# Tuning an antibody Fv against a PadR family regulator

The target is a PadR family transcriptional regulator from *Halomarina oriensis*, possibly a single domain of it.

Target sequence: MNQLTGFQRDLLWTVADIQPAIGQEIKRELEEEGYEVVTHGRFYPNMDELVSAGLVEKHVQVPDLRTNTYTLTDEGHRVLEERKRWEADRANPPAQVTAD

Starting Fv: VH: EVQLQESGPSLVKPSQTLSLTCSVTGDSVTYRRWSWIRKFPGNKLEYMGYIKSFGGQNYHPSLKSRISITRDTSKNQYYLQLNSVTTEDTATYYCASYLLDVWGAGTTVTVSS VL: DIVLTQSPATLSVTPGDSVSLSCRASQSVGILLHWYQQKSHESPRLLIKYASYLESGIPSRFSGSGSGTDFTLSINSVETEDFGMYFCQQSEESIFTFGGGTKLEIK

The predicted pose of the binder on its target:
Amino acid sequence: MNQLTGFQRDLLWTVADIQPAIGQEIKRELEEEGYEVVTHGRFYPNMDELVSAGLVEKHVQVPDLRTNTYTLTDEGHRVLEERKRWEADRANPPAQVTAD
Amino acid sequence: EVQLQESGPSLVKPSQTLSLTCSVTGDSVTYRRWSWIRKFPGNKLEYMGYIKSFGGQNYHPSLKSRISITRDTSKNQYYLQLNSVTTEDTATYYCASYLLDVWGAGTTVTVSS
Amino acid sequence: DIVLTQSPATLSVTPGDSVSLSCRASQSVGILLHWYQQKSHESPRLLIKYASYLESGIPSRFSGSGSGTDFTLSINSVETEDFGMYFCQQSEESIFTFGGGTKLEIK
Repeated sequence: MNQLTGFQRDLLWTVADIQPAIGQEIKRELEEEGYEVVTHGRFYPNMDELVSAGLVEKHVQVPDLRTNTYTLTDEGHRVLEERKRWEADRANPPAQVTAD
Repeated sequence: EVQLQESGPSLVKPSQTLSLTCSVTGDSVTYRRWSWIRKFPGNKLEYMGYIKSFGGQNYHPSLKSRISITRDTSKNQYYLQLNSVTTEDTATYYCASYLLDVWGAGTTVTVSS
Repeated sequence: DIVLTQSPATLSVTPGDSVSLSCRASQSVGILLHWYQQKSHESPRLLIKYASYLESGIPSRFSGSGSGTDFTLSINSVETEDFGMYFCQQSEESIFTFGGGTKLEIK
């Protein structure tokens, strides 16, 4: 639960970026970022795991709507910020000069 | 609530660079994607591009060679720069959230000698 | 690019009439089709998202239908405040496109 697969991490980043968003929008974004096809059978179980882990919140806007929107929870945001710092430390060598 | 407001010049000469600012209140420029849209005379709308919540941009293919969208997180602002403008760039420019649920009031820019 | 074709270009009506505006996409956009109203000297206002979901604060006389390539915005009993431009917009691709608009004007 505290360890995300690569796909789950990409899914979490995508939610954070385009929220509030429906599953179709999130799948489209993943496919534009390099996934060939994100199937129903891959997408929804992994999204449900993120919801169960408390990283993503699923919303039904009205009782008669069938399209769920997804948003990032505070814990989801914290997990991504932690990962961002981890990646930044590796991507920015000590000798690099910033333009600003 | 989230509010967006454009600012910048109303007149730009051909071949110059158009620079606009969008001030965001009620949300952070790092929390989602933010867009620029323009409306030409004759009511044609064009989605120009966006900046992602964690950086990075995506632009309309016809504008890629001359557009830049940047941000300043400390001022909670994001910016449009459009180089080498012509009279065909005369339009009303809007900033908006990526999914276009929130729009600024718009600023009209005329490109003329 | 996904081309959105709106028809008619202009629709002249009397307040109280009911109207339908059409948007056709050059390829399927699923339900990723949204409707906006723009009155003179105002920014666009989101009316309908995801083909049929009424945005909060929009009067119930507005409704949307369709999926895939054919979409309709309906206004039941047009009011004087409804006159203006109406645009559809697709979000199937991450660089969005808009329809050319339908002008709703008083007869």

The site includes helical residues from Trp13 to Glu33, the intervening loop from Gln19 to Ile22, and neighbours such as Thr67 and His77. Antibody residues are marked HC (heavy chain) or LC (light chain), and unmarked residues are the target's. Numbering runs sequentially along each chain.

All structures are generated by a model, and their effects on binding are predicted, not measured. Each round mutates the parent sequence, the best design so far, and is judged against it.

## Round 1

LC p.Phe96Tyr is predicted to strengthen binding. The phenylalanine in CDR-L3 has no consistent partner, whereas tyrosine just reaches Arg28. Its hydroxyl may suit this charged neighbourhood, although the contact is faint. The mutation joins the parent sequence.

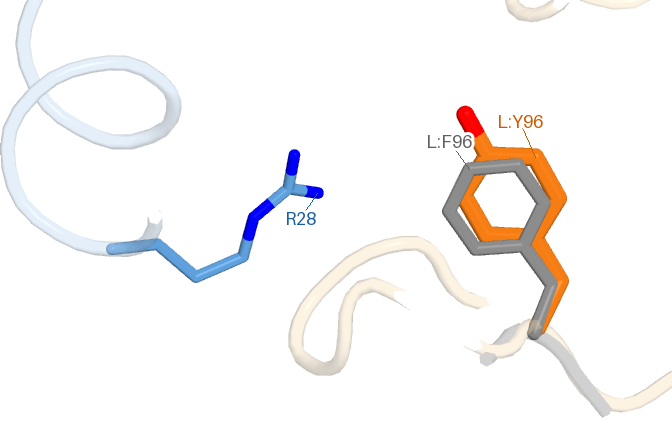
LC p.Phe96Tyr beside Arg28, with the old side chain gray, the new one orange and the target blue. Each close-up shows one of several predicted models, with close polar atoms joined by dashes; the text counts only contacts that most of the models share.

## Round 2

HC p.Lys52Ser with LC p.Tyr96His underperforms in silico and is discarded. Serine gives up the lysine's salt bridge to Glu33 and most of its packing against Asp17, while histidine loses the light touch on Arg28. Either loss could matter.

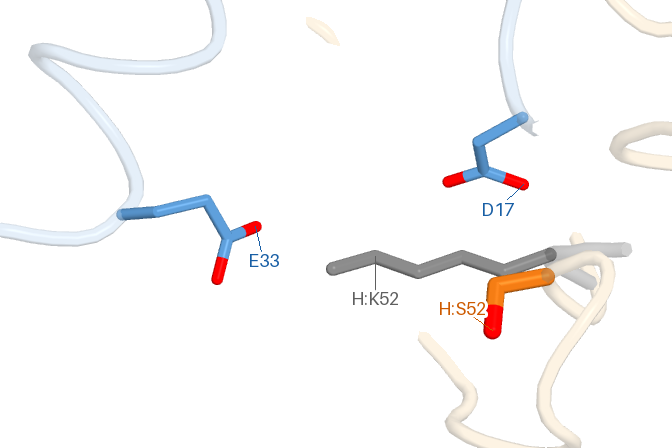
HC p.Lys52Ser with Asp17 and Glu33.

## Round 3

HC p.Tyr31Ser, HC p.Gly56Ser and LC p.Ser94Arg are predicted to weaken binding greatly. LC Arg94 replaces hydrogen bonds to Glu32 with salt bridges to Glu29, Glu32 and Glu33. However, HC position 31 leaves His77, and HC Arg33 and HC Ser53 lose backbone hydrogen bonds to Asp17. HC position 56 stays out of contact. The new charge pairs apparently cannot offset the heavy chain's losses, and the parent sequence stands.

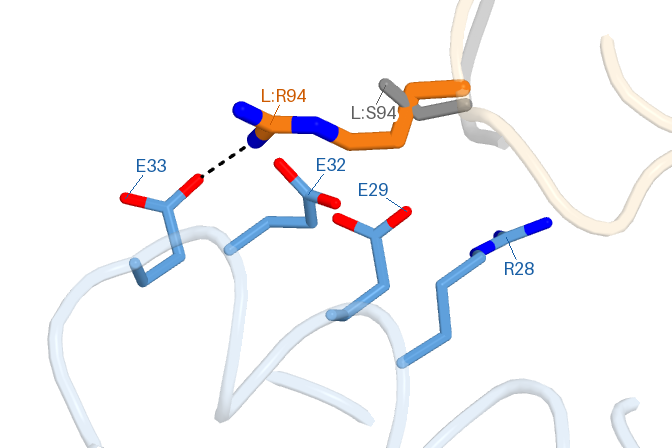
LC p.Ser94Arg among Arg28, Glu29, Glu32 and Glu33.

## Round 4

For LC p.Glu92Arg with LC p.Glu93Gln, the predicted effect is positive, and both are kept. LC Glu92's hydrogen bond to Gln24 disappears, and the new residues only graze Arg28 and Glu32, so direct contacts do not explain the gain. Removing negative charge near an acidic helix may help.

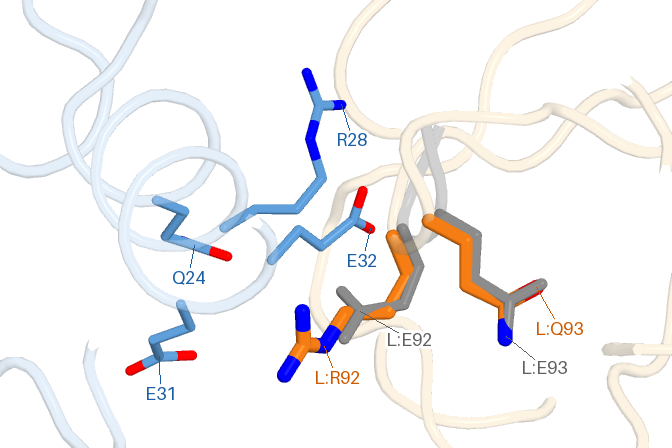
LC p.Glu92Arg and LC p.Glu93Gln with Gln24, Arg28, Glu31 and Glu32.

## Round 5

HC p.Phe54Asn and LC p.Ile31Ser are together expected to hurt, so neither is retained. The serine gains a hydrogen bond to Gln24, but asparagine abandons the phenylalanine's packing against Trp13 and Ala16. Losing this hydrophobic patch plausibly loosens the heavy chain, which also sheds contacts with Asp17 and His77.

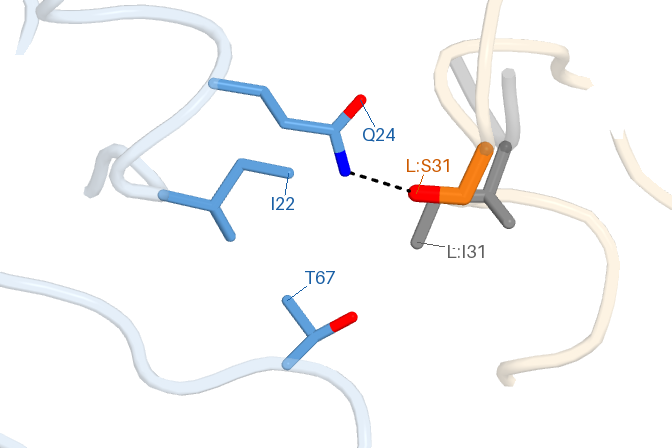
LC p.Ile31Ser with Ile22, Gln24 and Thr67.

## Round 6

HC p.Tyr31Phe, LC p.Leu32Phe and LC p.Tyr50His are predicted to destabilize the complex severely and are dropped. HC Phe31 still rests against His77, and LC His50 preserves the tyrosine's contacts with Ile22 and Glu25. LC Phe32 loses the leucine's packing against Ile22. Its ring may fit poorly, but these modest changes do not explain so large a decline.

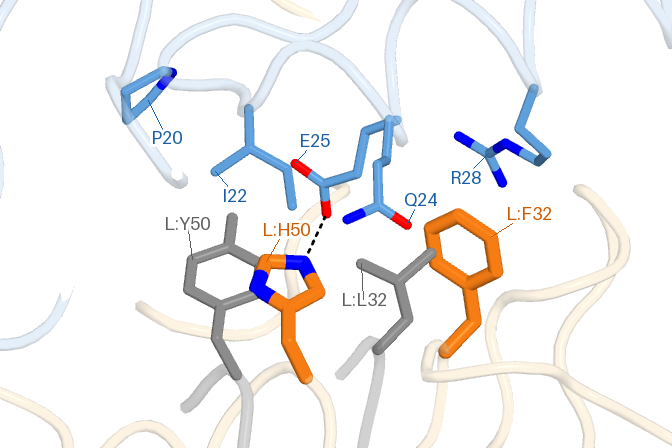
LC p.Tyr50His and LC p.Leu32Phe with Ile22, Gln24 and Glu25.

## Round 7

HC p.Tyr31Ser, HC p.Asp101Asn and LC p.Tyr53Val leave predicted binding essentially unchanged. LC position 53 switches from Gln61 to Thr67, and LC Ile31 settles against Ile22. Meanwhile, HC Ser31 loses His77, HC Asn101 finds no partner, and contacts around Asp17 thin out. Gains and losses may cancel, and the parent sequence stays.

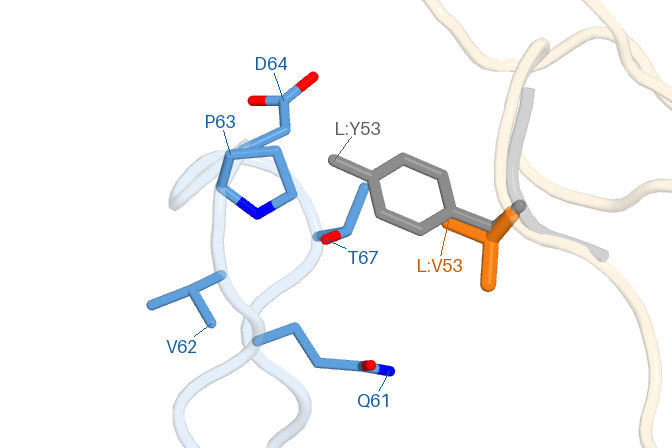
LC p.Tyr53Val with Gln61 through Asp64, and Thr67.

## Round 8

The combination of HC p.Ser53Leu, LC p.Tyr53Val and LC p.Ser94Glu underperforms badly in silico and is rejected. Leucine still lies against Asp17 but forfeits the serine's hydrogen bonds. LC Glu94 pairs with Arg28, yet loses the hydrogen bonds to Glu32 and brings negative charge close to both Glu29 and Glu32. Valine meets Thr67 as before, making the serine replacements the likelier causes.

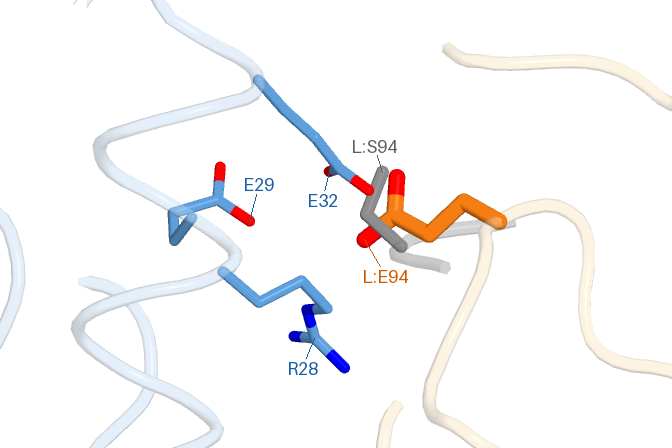
LC p.Ser94Glu with Arg28, Glu29 and Glu32.

## Round 9

With HC p.Lys52Ser, HC p.Leu99Ala and LC p.Arg92Glu, the predicted effect is neutral, and nothing carries forward. The Glu33 salt bridge goes again, alanine maintains the leucine's contact with Pro20, and LC Glu92 only brushes Arg28. A new hydrogen bond from LC Ser91 to Glu25 may offer some compensation.

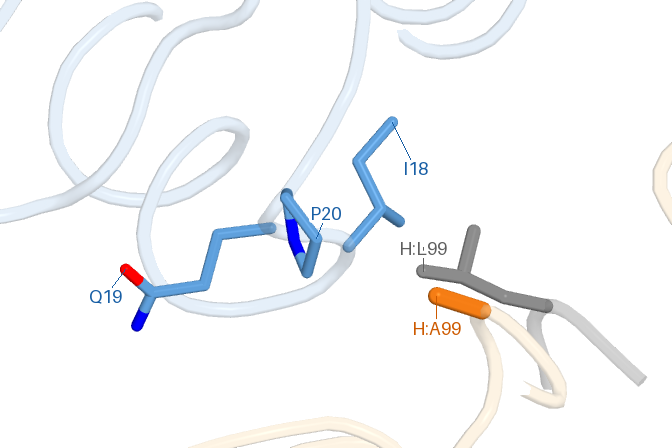
HC p.Leu99Ala with Ile18, Gln19 and Pro20.

## Round 10

HC p.Tyr98Trp, LC p.Leu32Ile and LC p.Tyr50Ala are expected to hurt considerably and are set aside. The original residues cover Ile18, Ile22, Gln24 and Glu25, with the tyrosines hydrogen bonding to Arg28 and Glu25. The mutant cannot be placed reliably on the target, so its contacts are unknown. Disruption of this central cluster is a reasonable inference.

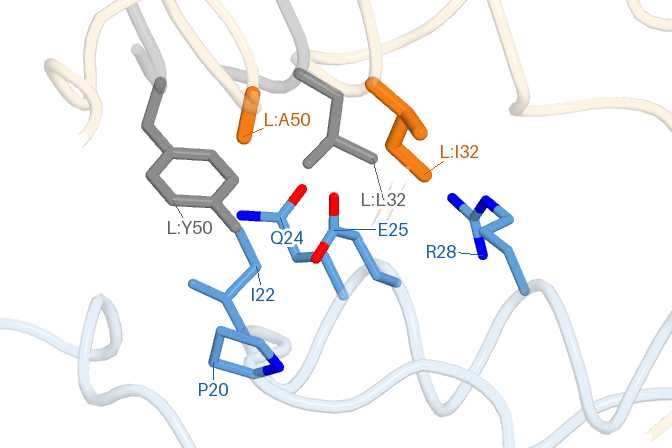
LC p.Leu32Ile and LC p.Tyr50Ala with Ile22, Gln24 and Glu25.

## Round 11

HC p.Tyr98Gly, LC p.Tyr50Ala and LC p.Ser94Phe are predicted to weaken binding, leaving the parent sequence in place. Removing the tyrosines strips their packing from Ile18, Ile22 and Glu25, and the mutated positions lose hydrogen bonds to Arg28, Glu25 and Glu32. The antibody shifts, bringing HC Leu99 onto Ile18 and Glu25, apparently without making up the difference.

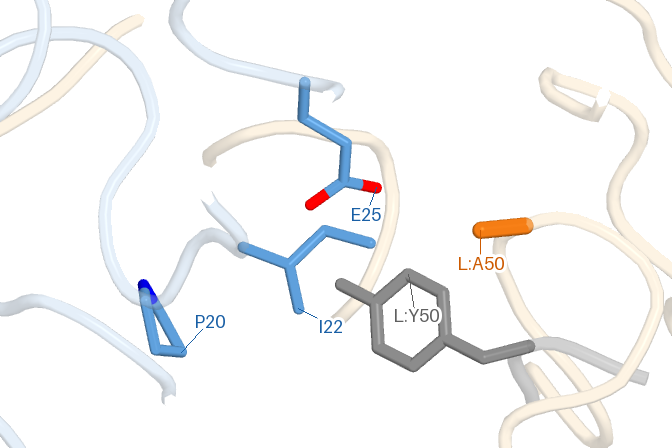
LC p.Tyr50Ala with Pro20, Ile22 and Glu25.

## Round 12

HC p.Leu99Ala, HC p.Asp101Asn and LC p.Tyr53Val together outperform the parent sequence in silico and are adopted. Alanine keeps Pro20, asparagine just reaches it, and valine trades Gln61 for Thr67. Elsewhere, HC Arg32 hydrogen bonds to the Gln19 backbone, LC Ser91 bonds to Glu25, and LC Ile31 meets Ile22.

Smaller side chains may let the loops seat more closely. Each mutation appeared earlier in a neutral combination, but none is tested alone, so the credit belongs to the set.

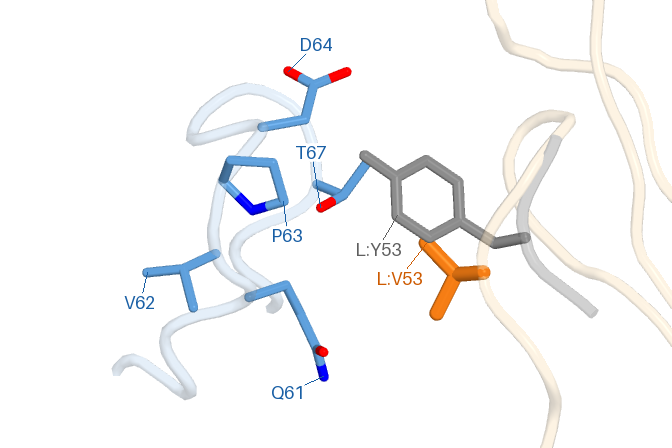
LC p.Tyr53Val beside Thr67 and the stretch from Gln61 to Asp64.

## Round 13

For HC p.Tyr31Leu, LC p.Ile31Thr and LC p.Ser94Arg, the predicted effect is negative, and none is kept. Leucine contacts Trp13, His77 and Glu81 but lacks the backbone hydrogen bond to Gln19. Threonine loses the isoleucine's packing against Ile22 and Arg66. Arginine again exchanges hydrogen bonds for salt bridges, while HC Tyr98 loses its bond to Arg28. The losses seem to outweigh the additions.

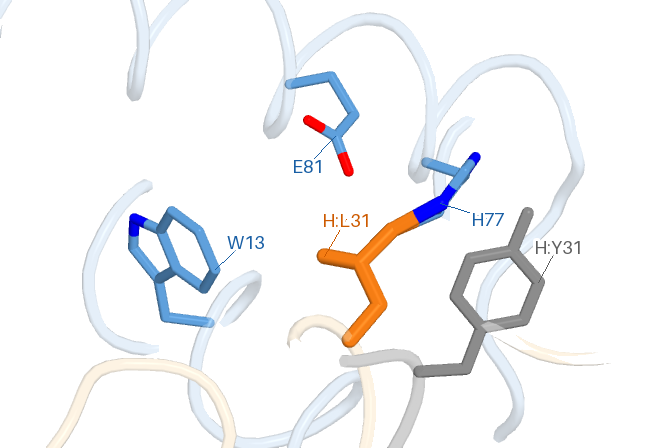
HC p.Tyr31Leu with Trp13, His77 and Glu81.

## Round 14

LC p.Gly30Asp makes no appreciable difference to predicted binding and is not adopted. Where glycine has no lasting contact, aspartate hydrogen bonds to Gln24 and forms a salt bridge with Arg66. The cost of pulling these polar groups away from water may cancel the benefit.

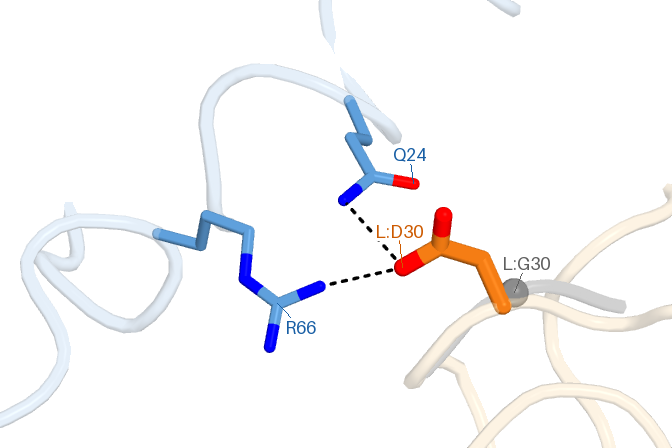
LC p.Gly30Asp with Gln24 and Arg66.

## Round 15

HC p.Tyr31Ser, HC p.Lys52Ser and LC p.Ser94Arg roughly match the parent sequence in silico and do not replace it. The serines give up His77 packing, the Gln19 hydrogen bond and the Glu33 salt bridge, while arginine pairs with Glu29 and Glu33. Arginine may be more useful once HC Lys52 no longer shares Glu33, although other differences from rounds 3 and 13 leave this uncertain.

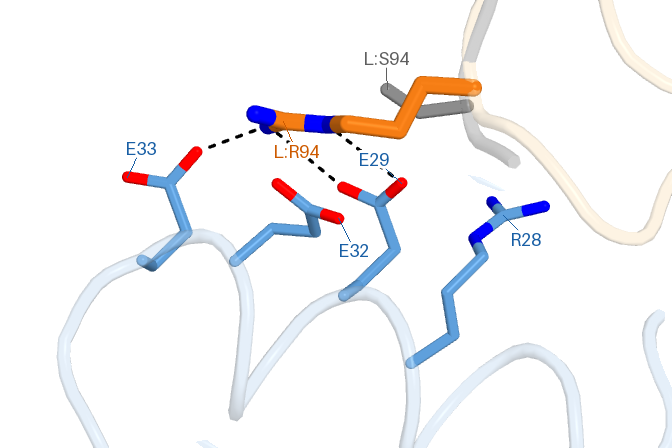
LC p.Ser94Arg with Arg28, Glu29, Glu32 and Glu33.

## The resulting design

The best design comes from round 12 and far outperforms the starting Fv in silico. It carries HC p.Leu99Ala, HC p.Asp101Asn, LC p.Tyr53Val, LC p.Glu92Arg, LC p.Glu93Gln and LC p.Phe96Tyr.

Final Fv: VH: EVQLQESGPSLVKPSQTLSLTCSVTGDSVTYRRWSWIRKFPGNKLEYMGYIKSFGGQNYHPSLKSRISITRDTSKNQYYLQLNSVTTEDTATYYCASYALNVWGAGTTVTVSS VL: DIVLTQSPATLSVTPGDSVSLSCRASQSVGILLHWYQQKSHESPRLLIKYASVLESGIPSRFSGSGSGTDFTLSINSVETEDFGMYFCQQSRQSIYTFGGGTKLEIK

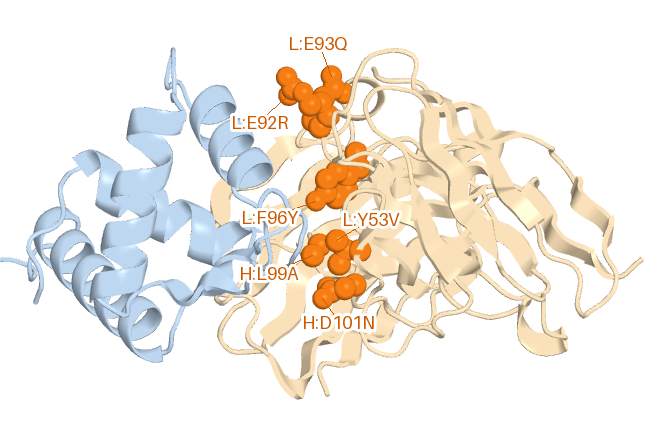
The final complex, with the target pale blue, the antibody pale orange and mutated side chains as orange spheres.

## What this target asks of a binder

The predictions favor hydrogen bond donors and positive charges facing the target's acids. HC Arg33 and HC Ser53 hold Asp17, HC Arg33 also pairs with Glu29, HC Lys52 meets Glu33, and LC Ser94 bonds to Glu32.

They also favor aromatic and aliphatic packing: HC Phe54 on Trp13, HC Tyr31 on His77, HC Tyr98 on Ile18, and LC Ile31, LC Leu32 and LC Tyr50 around Ile22. Predicted gains arise around this core, from LC Tyr96, a less acidic CDR-L3, and compact HC Ala99 and LC Val53 combined with neutral HC Asn101.

The predictions, mostly from combined mutations, argue against replacing the central tyrosines or LC Leu32, removing hydrogen bonds to Asp17, or placing an acid at LC position 94. Extra salt bridges alone are no assurance of stronger predicted binding.